# A Minibinder for a Winged Helix-Turn-Helix Regulator

The target was a winged helix-turn-helix transcriptional regulator from Actinomycetes. Its binding site was largely helical, mixing nonpolar side chains with histidines and arginines.

Target sequence: MSSRQQVESGIHALITGGVLHNHAAAQQLGLHAIDLQALHLLAIAGGSGAPSALAATMRTPRSSVSRIVRRLEAAGYVHRRESPHDRRSVTVEVDRDRLAAVTAEYQQPSGRLAHVLATFNDNEVAVIVRFLDALLDHDVPPGAPAQPGEPTIRSAPPRSAQESAASQPGGRGLSGGATG

Starting binder, 71 residues: MSSEEEKIFERFEKMSDEILDIVMELKKNGPSEEKKKKLRELAEEFREDFAGEDFRDQKEMTLLAAARMLL

The binder's first helix lay across the site, with Phe9 against target Ile34, Thr60, Pro61 and Ser64, and Leu20 against target Val19 and His23. Acidic binder residues formed salt bridges with target Arg59 and Arg67.

All structures, and all gains or losses in binding, were computed rather than measured. Each mutant was built on and compared with the incumbent, the best design up to that point.

## Q58F

Predicted binding after Q58F was far better than that of the starting design. Gln58, in the binder's third helix, had made no steady target contact, whereas phenylalanine packed against target Ala33, Ile34 and Gln37. The pose shifted, moving binder Phe9 from target Thr60 and Pro61 toward Arg67 and Ile68. The ring probably covered nonpolar surface that glutamine had left unused. This mutant became the incumbent.

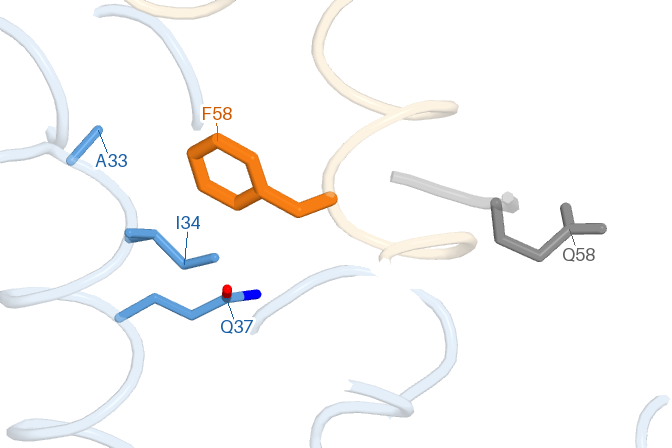
Q58F, with the old binder overlaid on the new pose: the old side chain is gray, the new one orange, and target Ala33, Ile34 and Gln37 blue. Only one of the repeated predictions is pictured each time, with dashes for its possible hydrogen bonds; only those that persist from model to model count as bonds in the text.

## E13R and R68Q

Together, E13R and R68Q greatly hurt predicted binding. In the first helix, binder position 13 gained a hydrogen bond to target His32 but traded its salt bridge with target Arg71 for a like-charge encounter. In the third, Gln68 hydrogen-bonded to target Thr16 but lost arginine's packing on His12 and Ala13. The pose also moved. Repulsion was a plausible cause, though neither mutation was tested alone.

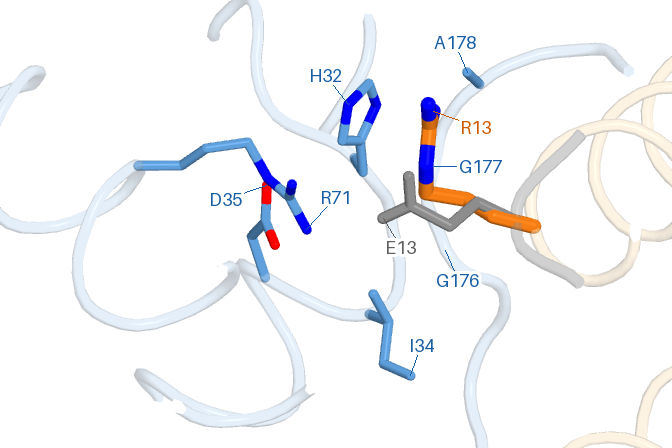
E13R with target His32, Ile34, Asp35 and Arg71.

## D57I and M61Q

Given D57I and M61Q, the binder was expected to bind better. In its third helix, Ile57 replaced a salt bridge to target Arg59 with packing on Met58 and Arg59. Binder Gln61 kept methionine's contact with target Val19 and added a hydrogen bond to Gln37. A backbone hydrogen bond also appeared between binder Arg56 and target Arg59. Closer packing, the new bonds or both may have helped, and the pair was carried forward.

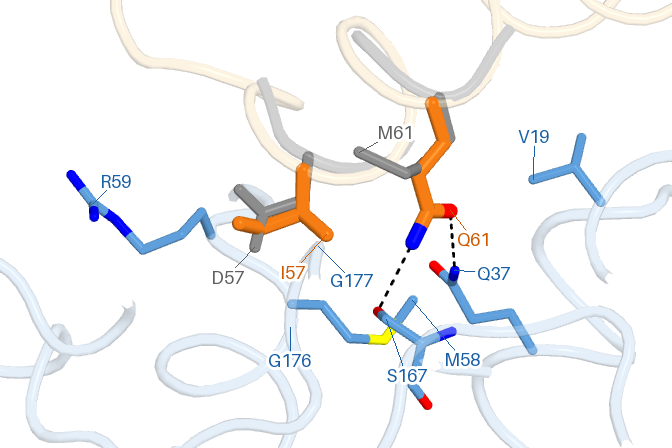
M61Q and D57I with target Val19, Gln37, Met58 and Arg59.

## L64F

For L64F, the computed verdict was neutral. Leucine and phenylalanine both packed from the binder's third helix onto target His12 and Ile15, suggesting room for a ring but little reward for it. The incumbent stayed.

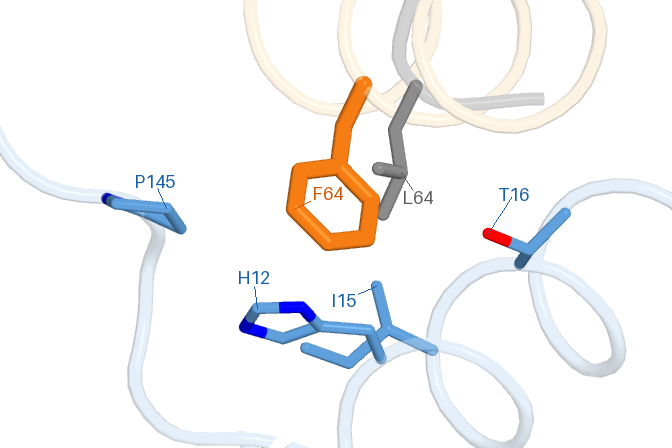
L64F with target His12, Ile15 and Thr16.

## F9Y

F9Y gave a looser predicted binder than the incumbent. Binder Phe9 had touched target Ile34, Ser64, Arg67 and Ile68. Tyrosine hydrogen-bonded to target Ser63 and reached Pro61, but left both isoleucines. Satisfying the hydroxyl apparently cost more in nonpolar packing than it returned.

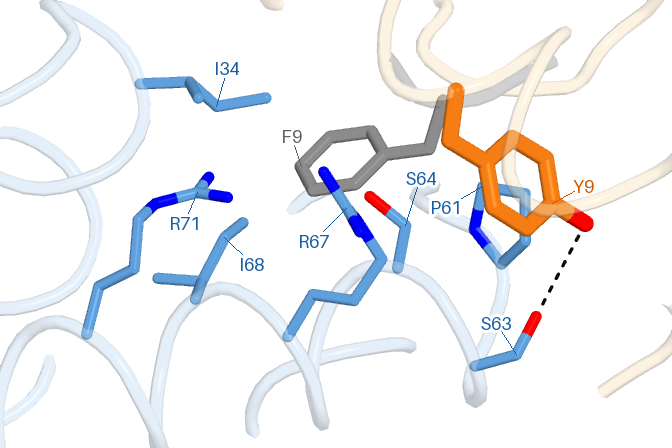
F9Y with target Ile34, Pro61, Ser63, Ser64, Arg67 and Ile68.

## M24A and D54E

Modelled binding after M24A and D54E was worse than the incumbent's. Met24, in the binder's first helix, had rested on target Leu20, which alanine only grazed. In the binder's loop, Glu54 touched target Pro61 as aspartate had. Lost packing at position 24 was the more visible explanation, but the mutations were not separated.

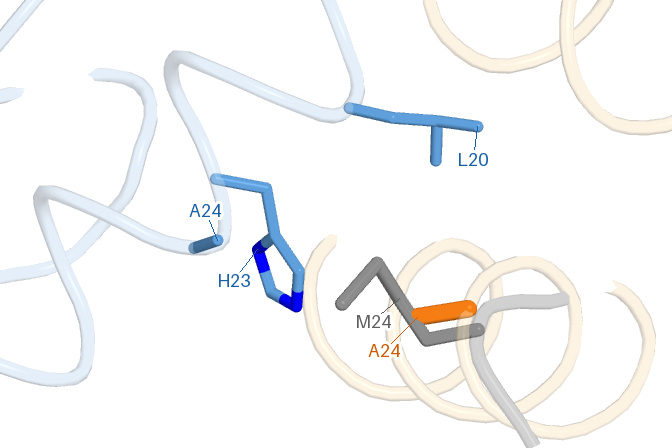
M24A with target Leu20, His23 and Ala24.

## L20I and F55A

The L20I and F55A pair severely hurt predicted binding, and the mutant could not be placed reliably on the target. Binder Leu20 had packed on target Val19 and His23. Phe55, in the binder's loop, had covered target Thr60, Pro61 and Ser64 while its backbone hydrogen-bonded to that of Arg59. Removing the ring seemed the more drastic change, although isoleucine's different branching may have contributed.

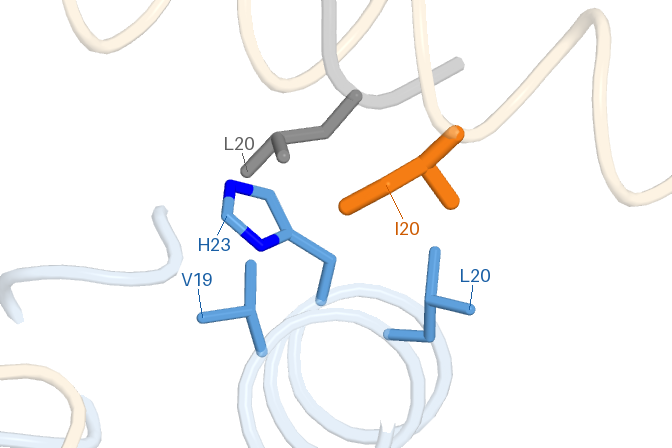
L20I with target Val19, Leu20 and His23.

## D17R

With D17R, the binder was expected to bind about as before. Arginine, in the first helix, still packed on target His23 but lost aspartate's hydrogen bond to His32, and the pose shifted. That bond appeared dispensable. The incumbent was retained.

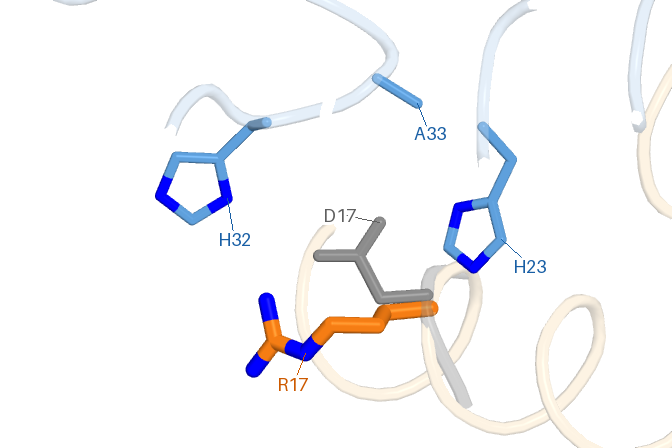
D17R with target His23, His32 and Ala33.

## F9M

The prediction for F9M was neutral. Methionine lost target Ile34 but held Ser64, Arg67 and Ile68. Set beside tyrosine, this suggested that nonpolar contact with Ile68 mattered more than aromaticity. The binder kept Phe9.

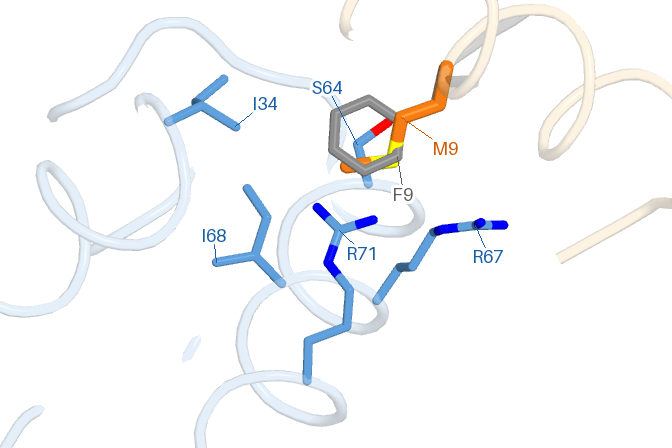
F9M with target Ile34, Ser64, Arg67 and Ile68.

## L20K and L64Q

L20K with L64Q produced a far looser predicted binder, with no dependable pose. The binder's leucines had covered separate patches, position 20 on target Val19 and His23, and position 64 on His12 and Ile15. Charged or polar groups are costly to bury against such surfaces, but the blame could not be divided.

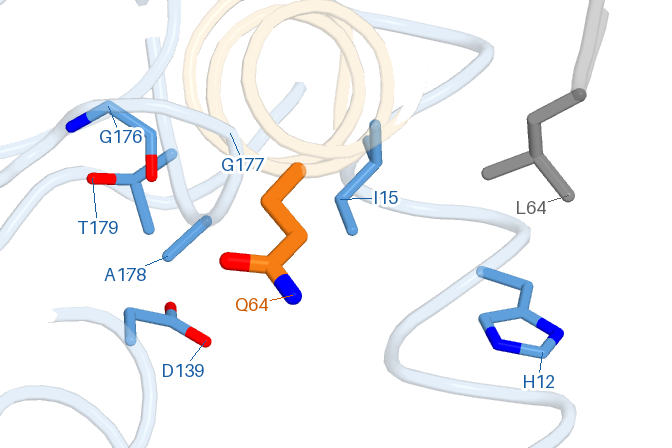
L64Q overlaid on the incumbent's pose, with target His12 and Ile15.

## F55E

Predicted binding after F55E was far worse than the incumbent's, and the pose became uncertain. This single mutation isolated the importance of binder position 55. Even with target Arg59 nearby, a carboxylate apparently could not replace a ring lying over Thr60, Pro61 and Ser64.

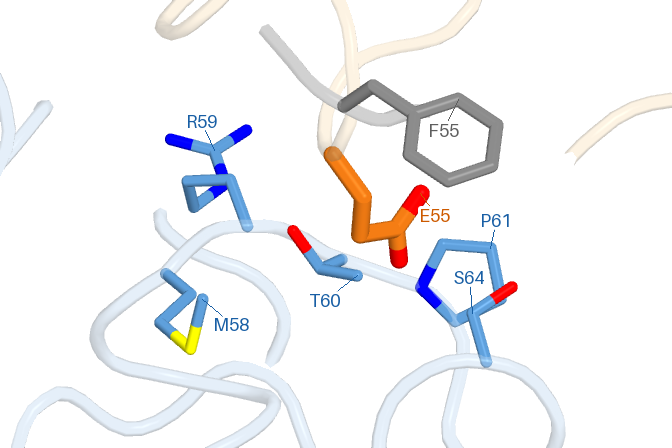
F55E overlaid on the incumbent's pose, with target Arg59, Thr60, Pro61 and Ser64.

## V23A and R56K

V23A and R56K together helped predicted binding. In the binder's first helix, Ala23 scarcely reached target Leu20, on which valine had packed. In the third, Lys56 kept arginine's packing, backbone hydrogen bond and like-charge proximity with target Arg59. These contacts did not explain the gain. The double mutant became the incumbent.

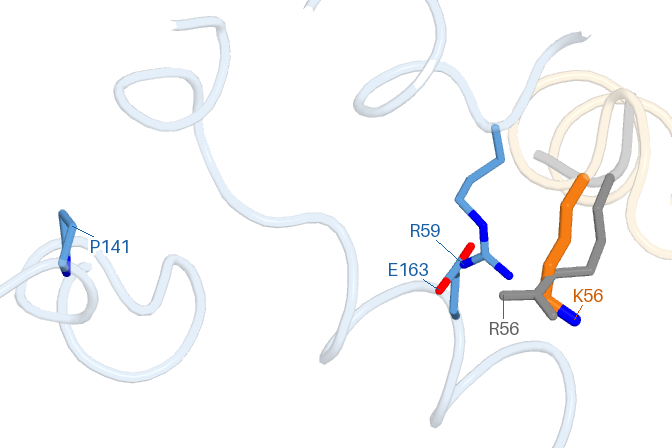
R56K with target Arg59.

## R68V

Given R68V, the binder was expected to bind much like the incumbent. Valine gave up the hydrogen bond to target Ser9 and the contact with Ala13 but still packed on His12 and Thr16. Arginine's charge and reach thus seemed unnecessary, though Arg68 remained in the binder.

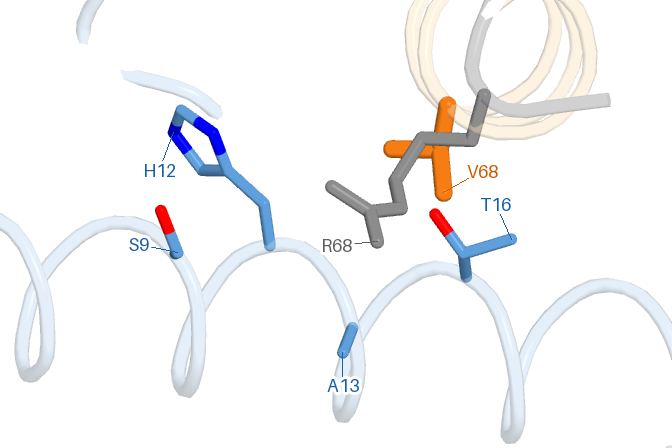
R68V with target Ser9, His12, Ala13 and Thr16.

## E13M and I22V

The computed verdict on E13M with I22V was neutral. Binder Met13 packed on target His32, Ile34 and Arg71, giving up glutamate's salt bridge to Arg71 but also its unfavorable closeness to Asp35. These effects may have cancelled. Binder position 22 made no lasting target contact in either form, and neither mutation was kept.

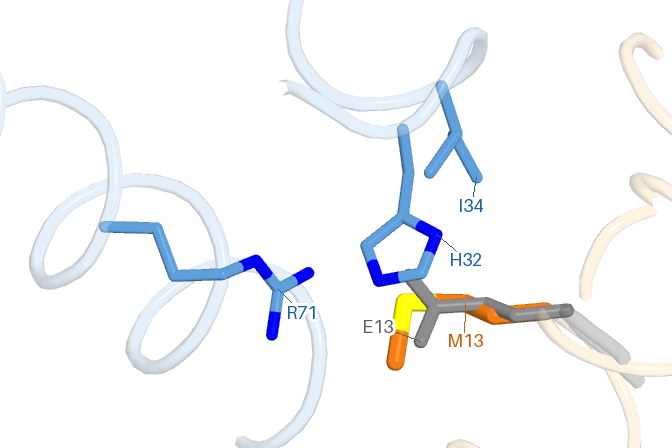
E13M with target His32, Ile34 and Arg71.

## E53L and D54Y

E53L with D54Y yielded a much looser predicted binder whose placement was unreliable. In the binder's loop, Glu53 had only brushed target Arg59, while Asp54 had touched Pro61. Such modest contacts hardly explained the loss. The bulky nonpolar replacements may have disturbed the loop that presented Phe55.

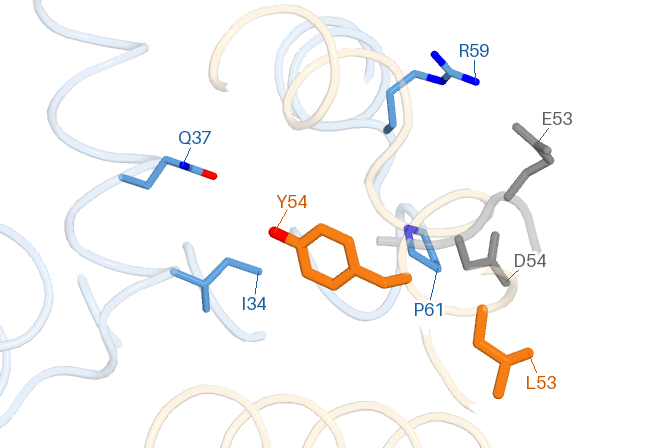
D54Y and E53L overlaid on the incumbent's pose, with target Ile34, Gln37, Arg59 and Pro61.

## K36R and F55Y

Modelled binding after K36R and F55Y was on par with the incumbent's. Position 36, in the binder's second helix, engaged the target with neither residue. Binder Tyr55 preserved phenylalanine's contacts and added a hydrogen bond to target Ser64. Unlike at position 9, a hydroxyl seemed to fit without displacing the ring. The pair was not adopted.

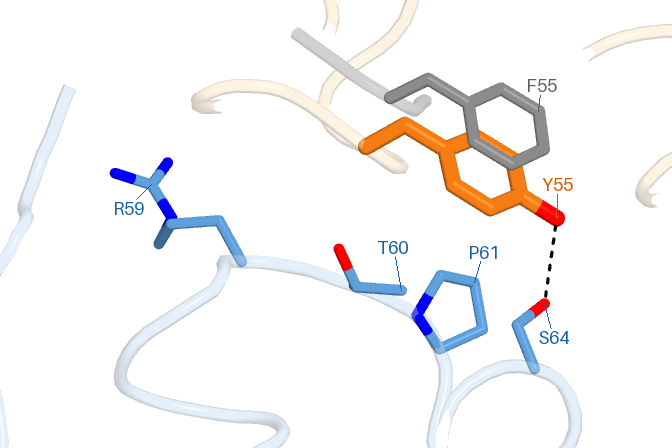
F55Y with target Arg59, Thr60, Pro61 and Ser64.

## M24L and E44K

M24L with E44K was neutral for predicted binding. Binder Leu24 packed on target Leu20 and Ala24, where methionine had touched His23 and Ala24, so similar nonpolar bulk appeared sufficient. The charge reversal lay in the binder's second helix and made no steady target contact. The incumbent stood.

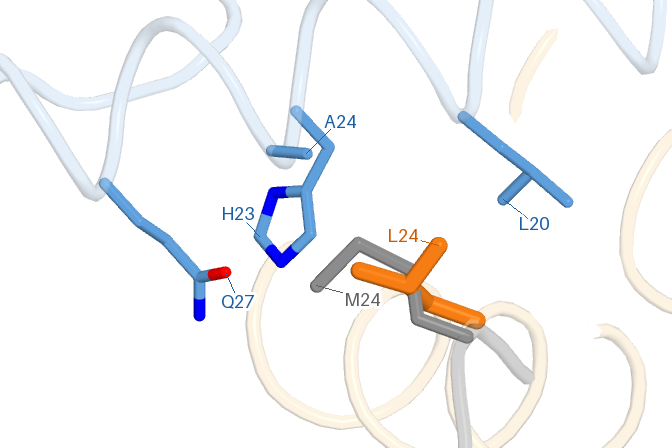
M24L with target Leu20, His23, Ala24 and Gln27.

## E13M and L64F

With E13M and L64F, the binder was expected to bind about as well as the incumbent. Binder Met13 again exchanged a salt bridge for packing on target His32, Ile34 and Arg71, while Phe64 kept leucine's contacts with His12 and Ile15. Target Val19 lost binder Leu20 and gained Ala65. Combining these tolerated mutations brought no advantage.

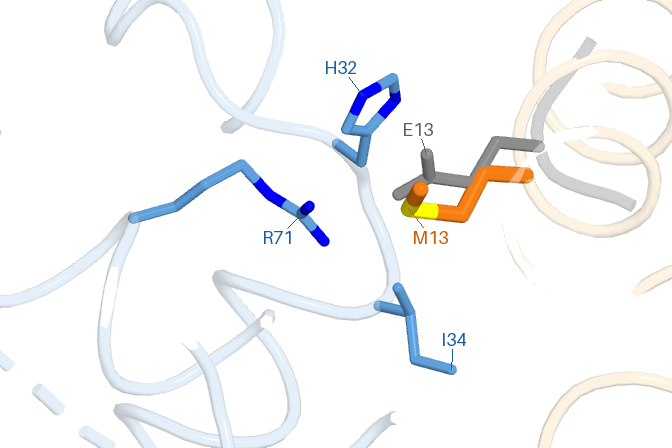
E13M with target His32, Ile34 and Arg71.

## The final design

The best design carried V23A, R56K, D57I, Q58F and M61Q. It was predicted to bind far better than the starting binder, with a confidently modelled interface.

Final sequence: MSSEEEKIFERFEKMSDEILDIAMELKKNGPSEEKKKKLRELAEEFREDFAGEDFKIFKEQTLLAAARMLL

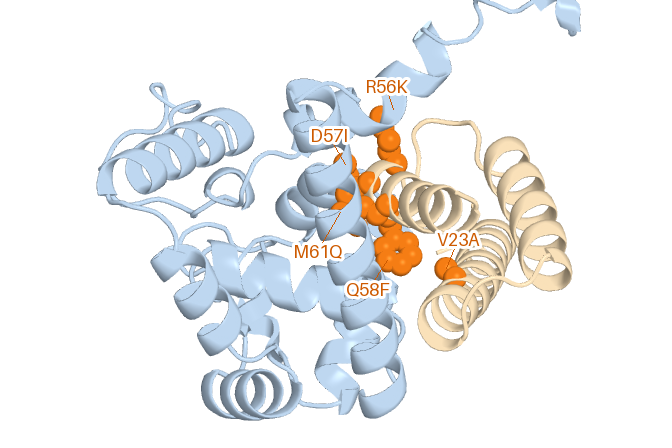
The final complex, with the target pale blue, the binder pale orange and the side chains that differ from the start as orange spheres.

## What the target wants from a binder

The predictions most clearly favored aromatic rings at two binder positions: phenylalanine at 58, against target Ala33 and Ile34, and phenylalanine or tyrosine at 55, over target Thr60, Pro61 and Ser64. Binder position 9 suited phenylalanine or methionine reaching target Ile68.

Paired mutations gave less certain support for leucine at binder position 20, methionine or leucine at 24, and leucine or phenylalanine at 64. Binder Ile57, on target Met58 and Arg59, was favored jointly with Gln61, bonded to target Gln37. Binder Ala23 and Lys56 were likewise favored as a pair, for no evident reason. Glutamate or methionine served at binder position 13, while 17 and 68 tolerated quite different chemistry.

The predictions argued against glutamate at binder position 55 and tyrosine at 9. More tentatively, they disfavored alanine at 24 or 55, polar replacements at 20 and 64, arginine at 13 facing target Arg71, and bulky nonpolar residues at 53 and 54. Overall, they favored covering the target's nonpolar patches, with added hydrogen bonds acceptable where that packing survived.